# Tuning a nanobody against YaaA

The target is the S4 domain-containing protein YaaA from Fusobacterium: MKEIEKIKISTDFIKLDQFLKWVAVCDSGSEAKDIIISNKVKVNDEIEIRRGRKLYPEYKIEVFNRIFIIE

The starting binder is a nanobody: QVQLQESGGGLVQPGGSLRLSCAASGSTSSIFSMGWYRQVPGKERELVATITRNGNANFADSARGRFTISRGNAKNTVYLQMNNLKPEDTAVYYCWSYSRSSSLGPTWGQGTQVTVSS

Predicted structure:
């Protein structure tokens, strides 16, 4: 059973690679990049391969077995 | 299967400090990361701090500079040191753990109450 994790941000946006580190899906920006370019991440239901993708409030991110919504 | 037990919560005056502990038991070798959420009743949980097994720590902006997170020698216990506590830090604090191999997502503890009040 997967719960949606709601993640507050204090800035206008957070970049996808920074986000993956924040929620501890990975250890480093290099690892975040590898996960992203390997088609392991969906943003708003579409595969995202850009590590610098800006994530804004109400965006949905799926990676491995976690689902996040930005607030 | 991982079980998490929080401890260290309590009542503290503004400006005070508390140290929360979370002990993991069970299949702990698969844990990739651990951390803390907090929840005020009637609101959504808020991610406070995370730490990976390599020791990389991250914090919510509301906690940055006031909280530290660390792991014990065996990496089965995580600690949240909370300094300069404020009334808005009042919440139930939940430990969580995450294994990338789990199809179920993170595991959650039962929570420990932190109350910051004069």
């Amino acid at each position: 059973m997967k719960e949606i994790e709601k993640i507050k941000i204090s800035t206008d946006f957070i970049k996808l690679d920074q986000f993956l580190k924040w929620v501890a899906v990975c250890d480093s920006g290099s690892e975040a990049k590898d996960i992203i370019i390997s088609n392991k991440v969906k943003v708003n239901d579409e595969i995202e391969i850009r590590r610098g993708r800006k994530l804004y409030p109400e965006y949905k991110i799926e990676v491995f077995n976690r689902i996040f919504i930005i607030e | 299967q991982v079980q998490l037990q929080e401890s260290g919560g309590g009542l503290v005056q503004p400006g005070g400090s508390l140290r929360l502990s979370c002990a993991a038991s069970g299949s702990t070798s698969s844990i990739f990361s651990m951390g803390w959420y907090r929840q005020v009743p009637g609101k959504e949980r808020e991610l406070v701090a995370t730490i990976t097994r390599n020791g990389n720590a991250n914090f919510a902006d509301s906690a940055r500079g006031r909280f530290t997170i660390s792991r014990g020698n065996a990496k089965n216990t995580v600690y949240l040191q909370m300094n300069n506590l404020k009334p808005e830090d009042t919440a139930v604090y939940y430990c969580w753990s995450y294994s990338r191999s789990s199809s179920l997502g993170p595991t959650w503890g039962q929570g420990t109450q932190v109350t910051v009040s004069s």

The site includes the target's Lys21–Asp27 stretch, Phe64–Arg66, and strand residues such as Glu5. All three nanobody CDR loops and part of its framework face it. Numbering is sequential along each chain, rather than by an antibody scheme. Every structure and effect here is a computer prediction, not a measurement.

Each trial mutates the baseline, the best design so far.

## Trial 1

Problem: Binder Phe32 lies against target Val25–Asp27, while Arg100 touches target Phe64, hydrogen-bonds to the Val25 backbone and pairs with Glu31. What does F32W/R100V do?

Solution: Computed binding goes down. Trp32 gains hydrogen bonds to the target backbone, but Val100 holds no lasting contact. Losing arginine's reach and charge plausibly outweighs that gain.

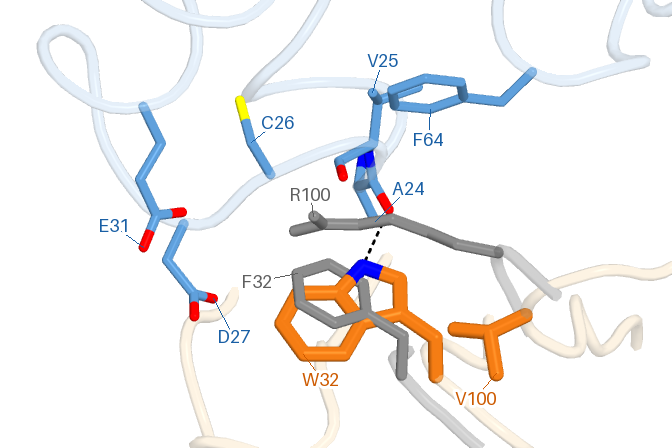
F32W/R100V near target Ala24–Asp27, Glu31 and Phe64, with old side chains gray, new ones orange and target residues blue. These views use one predicted model apiece and draw its polar contacts as dashes; some don't hold up in repeat predictions, and the text doesn't count them.

## Trial 2

Problem: In CDR3, Tyr98 rests on target Arg66, and the Ser102 backbone bonds to target Asn65. How does Y98H/S102V fare?

Solution: The prediction is essentially unchanged. His98 keeps target Arg66 and adds a bond to the Phe64 backbone. Val102 loses its bond, but binder residues 103 and 104 now bond to Asn65, perhaps compensating.

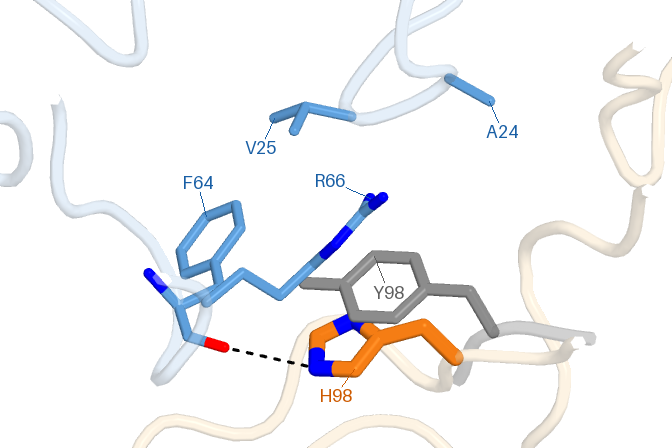
Y98H beside target Val25, Phe64 and Arg66.

## Trial 3

Problem: CDR2's Asn58 bonds to the target's Lys21 backbone and touches Trp22, while CDR3's Trp96 meets target Arg66. What follows from N58V/W96Q?

Solution: The variant is expected to be a much weaker binder. Val58 keeps only the packing. Gln96 leaves Arg66 and bonds to target Glu5, which binder Tyr37 releases. Either mutation could be responsible.

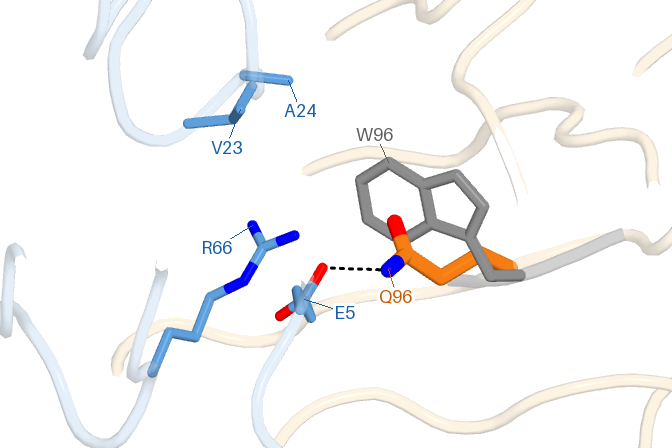
W96Q with target Glu5 and Arg66.

## Trial 4

Problem: Thr50 in CDR2 bonds to the target's Trp22 backbone and sits against Ala24. What happens with T50W?

Solution: It comes out far behind in the prediction, with no reliable bound arrangement. A residue this close to the target backbone probably has no room for an indole ring.

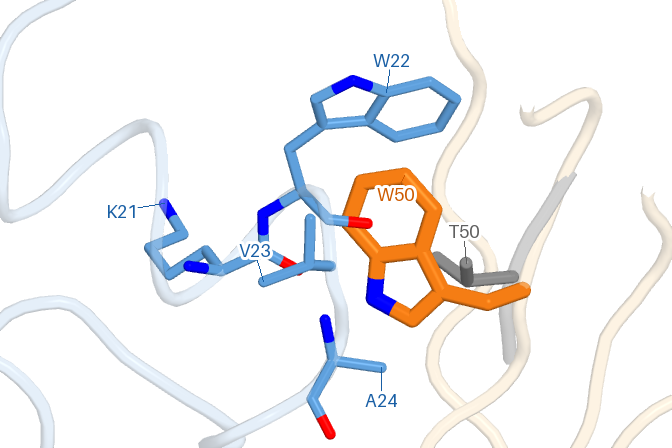
T50W laid onto the baseline's pose, near target Lys21–Ala24.

## Trial 5

Problem: Binder Tyr98 leans on target Arg66. Does removing its hydroxyl with Y98F matter?

Solution: Computed binding goes up, and Y98F enters the baseline. Phe98 retains target Arg66 and adds Val25 and Phe64. The plain ring likely settles more comfortably against these nonpolar side chains.

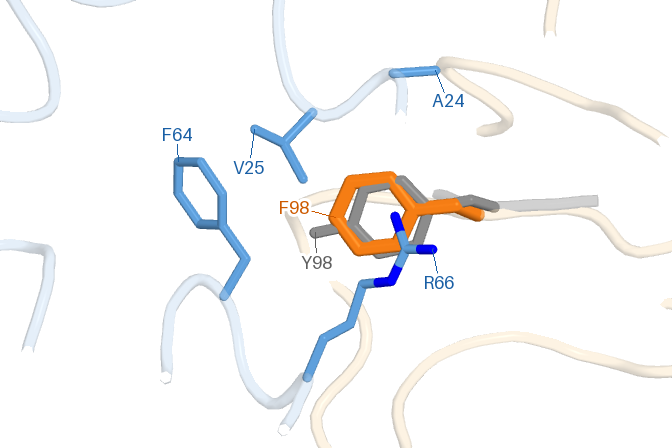
Y98F among target Val25, Phe64 and Arg66.

## Trial 6

Problem: CDR3's Ser103 and Gly105 only graze target Asn65. What is the effect of S103T/G105M?

Solution: A weaker binder is expected. Thr103 stays marginal, while Met105 reaches target Lys2 and Asn65. The contacts do not explain the decline, though the loop may need glycine's flexibility.

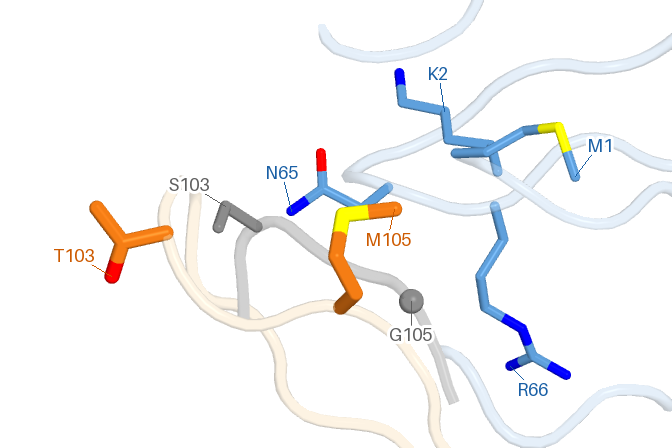
S103T/G105M near target Lys2, Asn65 and Arg66.

## Trial 7

Problem: Binder Thr50 lies along target Trp22–Ala24, and Asn54 hydrogen-bonds to target Asp27. Where does T50Q/N54P land?

Solution: It falls far behind in the prediction. Gln50 preserves threonine's contacts, but Pro54 cannot donate a hydrogen bond, and binder Ser33 and Leu47 lose packing. Both crowding and a distorted CDR2 are plausible.

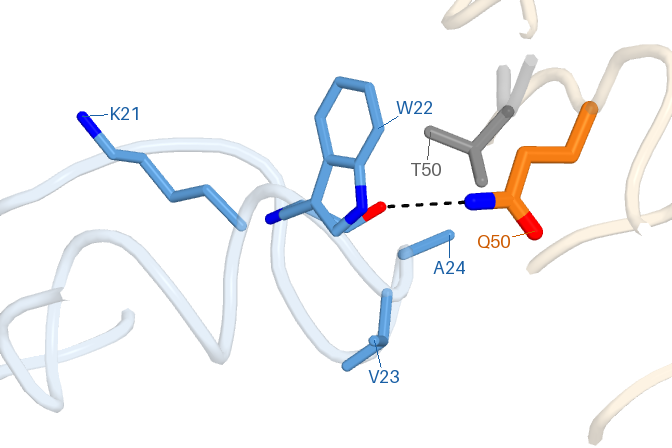
T50Q alongside target Lys21–Ala24.

## Trial 8

Problem: Binder Ser103 hardly reaches target Asn65. What does a large ring, S103F, do here?

Solution: Computed binding holds about level, and the baseline stays. Phe103 merely brushes target Lys2 and Asn65, suggesting that this position lies outside the main interface.

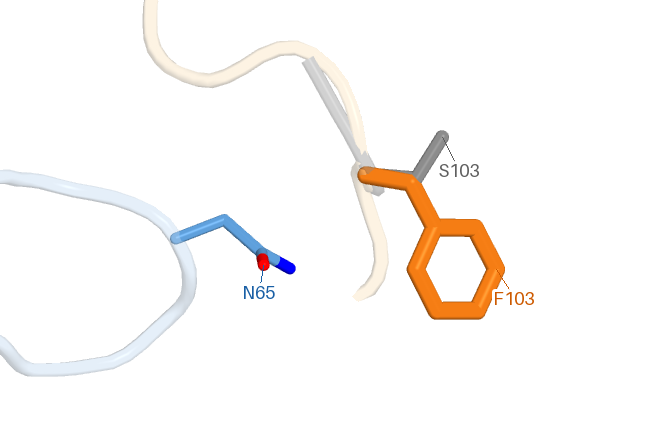
S103F near target Asn65.

## Trial 9

Problem: Binder Arg100 engages target Val25, Glu31 and Phe64, whereas Gly105 skims Asn65. How does R100T/G105T compare?

Solution: Computed binding drops sharply, and no dependable pose emerges. Threonine cannot reproduce the salt bridge and may also restrict the loop at 105. Both positions appeared in earlier setbacks, but neither is tested alone.

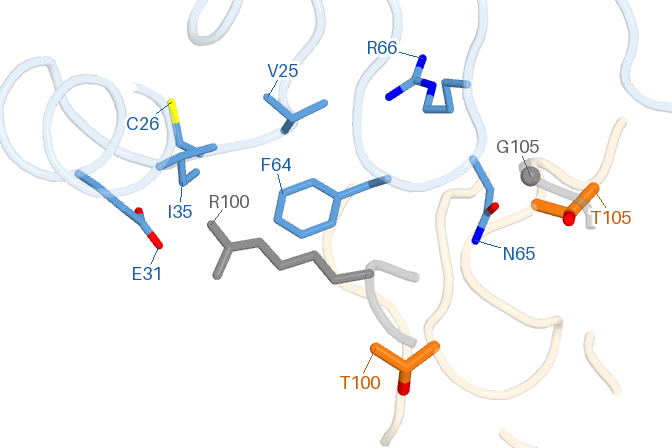
R100T/G105T laid onto the baseline's pose, near target Val25, Glu31 and Phe64–Arg66.

## Trial 10

Problem: CDR1's Ser33 bonds to the target's Ala24 backbone, and CDR2's Phe59 has slight contact with target Trp22. What comes of S33Y/F59G?

Solution: This is expected to be a far weaker binder, and it docks differently. Tyr33 meets target Val25, Phe64 and Arg66, while Gly59 has no stable contact. Tyrosine may be too large for serine's place, or glycine may loosen CDR2.

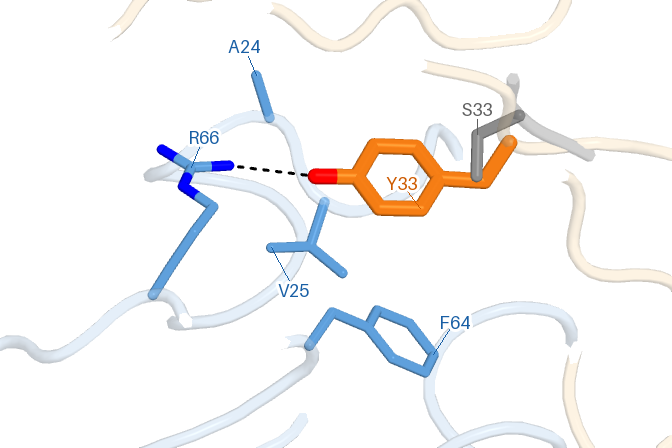
S33Y with target Ala24, Val25, Phe64 and Arg66, the old binder laid onto the new pose.

## Trial 11

Problem: Binder Phe32 covers target Ala24–Asp27, and Asn56 bonds to both the backbone and side chain of target Asp27. Do these positions accept F32L/N56Q?

Solution: The pair comes out behind in the prediction. Leu32 touches only Val25, and Gln56 scarcely reaches Asp27. The similar chemistry apparently cannot replace a broad ring and an amide of matching length.

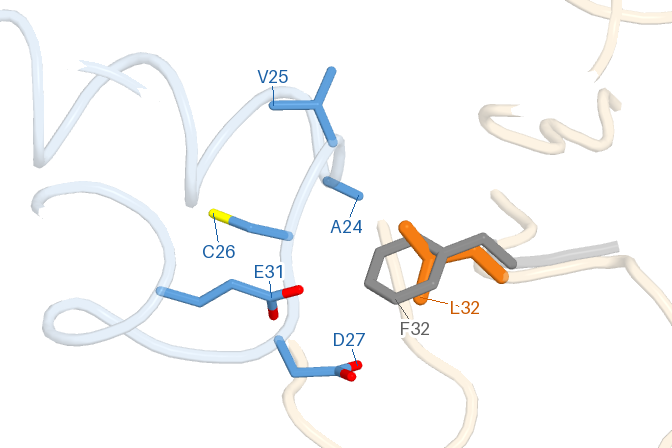
F32L over target Ala24–Asp27.

## Trial 12

Problem: Binder Asn54 bonds to target Asp27, while Phe98 contacts target Val25, Phe64 and Arg66. What does N54L/F98M change?

Solution: Computed binding goes down steeply. Leu54 puts a nonpolar group against Asp27 with no hydrogen bond, and Met98 loses Phe64. Both losses may contribute.

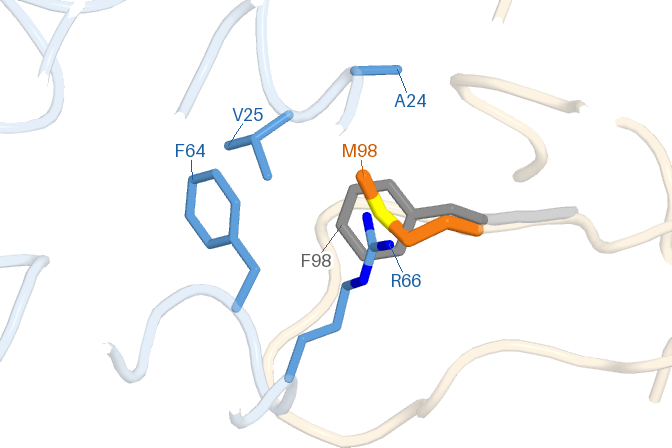
F98M with target Val25, Phe64 and Arg66.

## Trial 13

Problem: Binder Phe59 is at the edge of target Trp22, and CDR3's Pro106 rests on target Arg66. How does F59I/P106L perform?

Solution: It comes out ahead in the prediction and becomes the baseline. Ile59 remains peripheral, Leu106 packs against target Glu5, and binder Asp61 sits closer against target Ser10. Several contacts disappear, including binder Trp96's with Arg66, so the gain has no clear explanation.

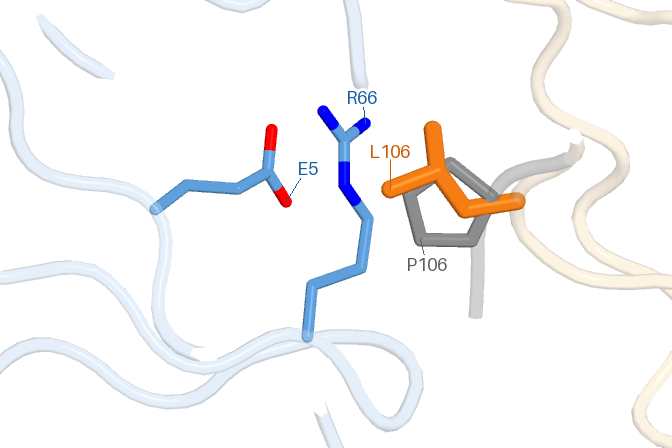
P106L with target Glu5 and Arg66.

## Trial 14

Problem: Binder Asn56 holds target Asp27 through backbone and side chain, and Leu106 touches target Glu5. What results from N56S/L106Y?

Solution: A much weaker binder is expected. Tyr106 bonds to Glu5 and reaches target Arg66, but Ser56 keeps only the backbone bond, and binder Thr50 loses some packing. The reduced hold on Asp27 may matter, or tyrosine's bulk may shift the interface.

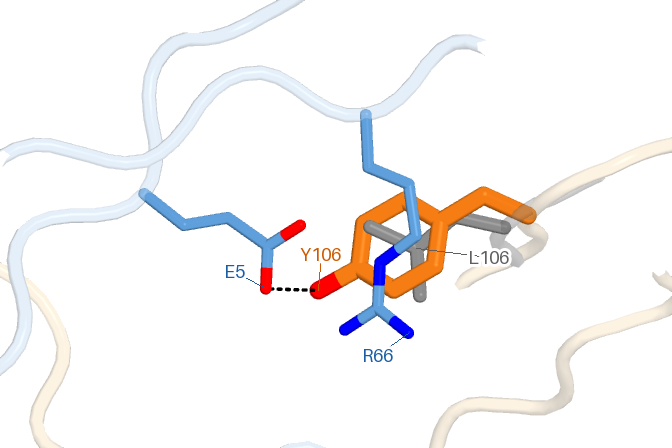
L106Y with target Glu5 and Arg66.

## Trial 15

Problem: Binder Asn58 touches target Trp22 and bonds to the Lys21 backbone, while Ser103 now has no consistent contact. What about N58E/S103F?

Solution: Computed binding rises, and both mutations join the baseline. Glu58 keeps Trp22 but loses the bond, and Phe103 stays peripheral. Binder Ser102 regains target Asn65, and Leu106 adds target Arg66.

S103F alone was neutral on an earlier baseline, which hints at Glu58 without isolating it. Its charge may suit nearby target Lys21, although no salt bridge appears.

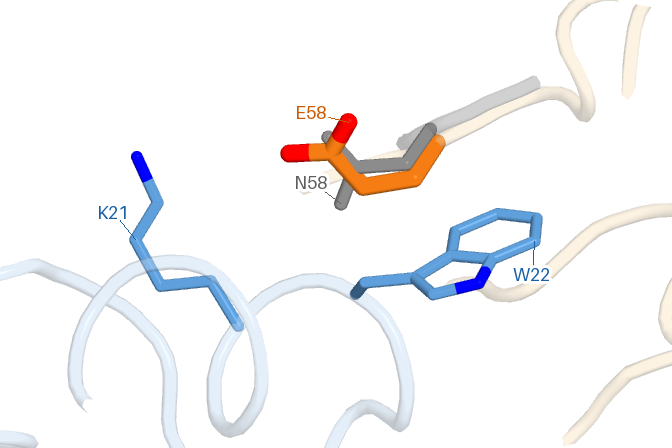
N58E beside target Lys21 and Trp22.

## Trial 16

Problem: Binder Phe98 sits among target Val25, Phe64 and Arg66, and the Ser102 backbone bonds to target Asn65. What does F98H/S102D bring?

Solution: The prediction barely moves, so the baseline stands. His98 keeps Arg66 and trades nonpolar packing for a bond to the Phe64 backbone, possibly an even exchange. Asp102 retains the Asn65 bond, which needs no serine side chain.

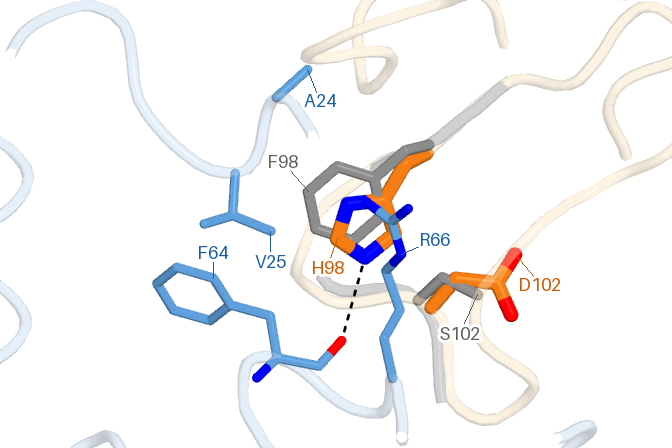
F98H/S102D near target Val25, Phe64 and Arg66.

## Trial 17

Problem: CDR2's Thr52 touches target Ala24 and bonds to Asp27, while Ser102 bonds to target Asn65. How does T52N/S102I turn out?

Solution: It lands far behind in the prediction, despite a new salt bridge from binder Arg53 to Asp27. Asn52 retains just a bond to the Asp27 backbone, and Ile102 loses contact. Position 102 tolerated other changes, so suspicion falls on the loss of threonine's compact fit.

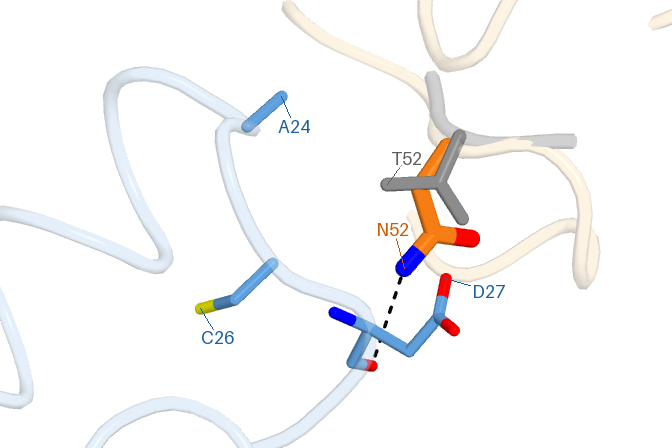
T52N by target Ala24, Cys26 and Asp27.

## Trial 18

Problem: Binder Phe98 packs against target Val25, Phe64 and Arg66, while Phe103 only brushes target Lys2 and Asn65. What does F98P/F103L do?

Solution: Computed binding falls heavily, with no trustworthy pose. Proline is the likelier cause, since it removes a well-packed aromatic ring and constrains the CDR3 backbone.

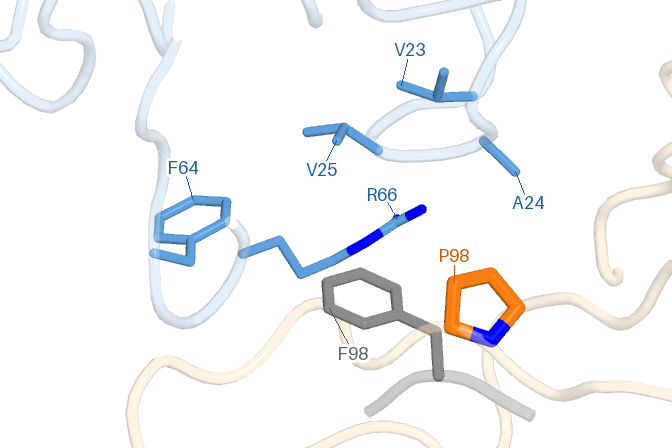
F98P near target Val25, Phe64 and Arg66.

## What the target wants

The best design comes from trial 15 and carries N58E/F59I/Y98F/S103F/P106L. Its interface is modelled with confidence, and it is expected to be a much stronger binder than the start.

Its sequence is: QVQLQESGGGLVQPGGSLRLSCAASGSTSSIFSMGWYRQVPGKERELVATITRNGNAEIADSARGRFTISRGNAKNTVYLQMNNLKPEDTAVYYCWSFSRSSFLGLTWGQGTQVTVSS

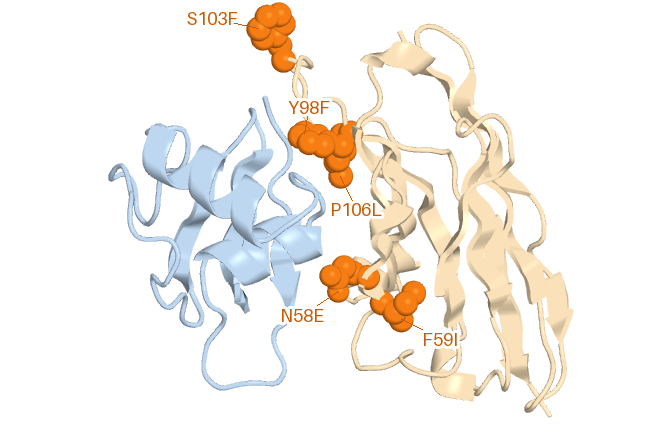
The final complex, with the target pale blue, the binder pale orange and side chains that differ from the start as orange spheres.

Along the target's Trp22–Asp27 stretch, the predictions favor small polar binder residues: Ser33, Thr50 and Thr52 close to the backbone, and Asn54 and Asn56 donating hydrogen bonds to Asp27. Binder Phe32 supplies a broad face over this stretch, and Glu58 rests on target Trp22.

Against target Val25, Phe64 and Arg66, they favor an aromatic ring at binder position 98, with phenylalanine ahead of tyrosine and histidine a possible alternative. Binder Arg100 provides the long, positive side chain for target Glu31, and Leu106 packs against target Glu5 and Arg66. Framework residues Tyr37, Glu44, Arg45 and Leu47 also contact the target but go untested.

The predictions argue against bulk at binder position 50. Paired mutations also suggest avoiding bulk at 33, lost hydrogen bonds to target Asp27, proline at 54 or 98, and replacement of binder Arg100 or Gly105. Binder positions 102 and 103 look more forgiving.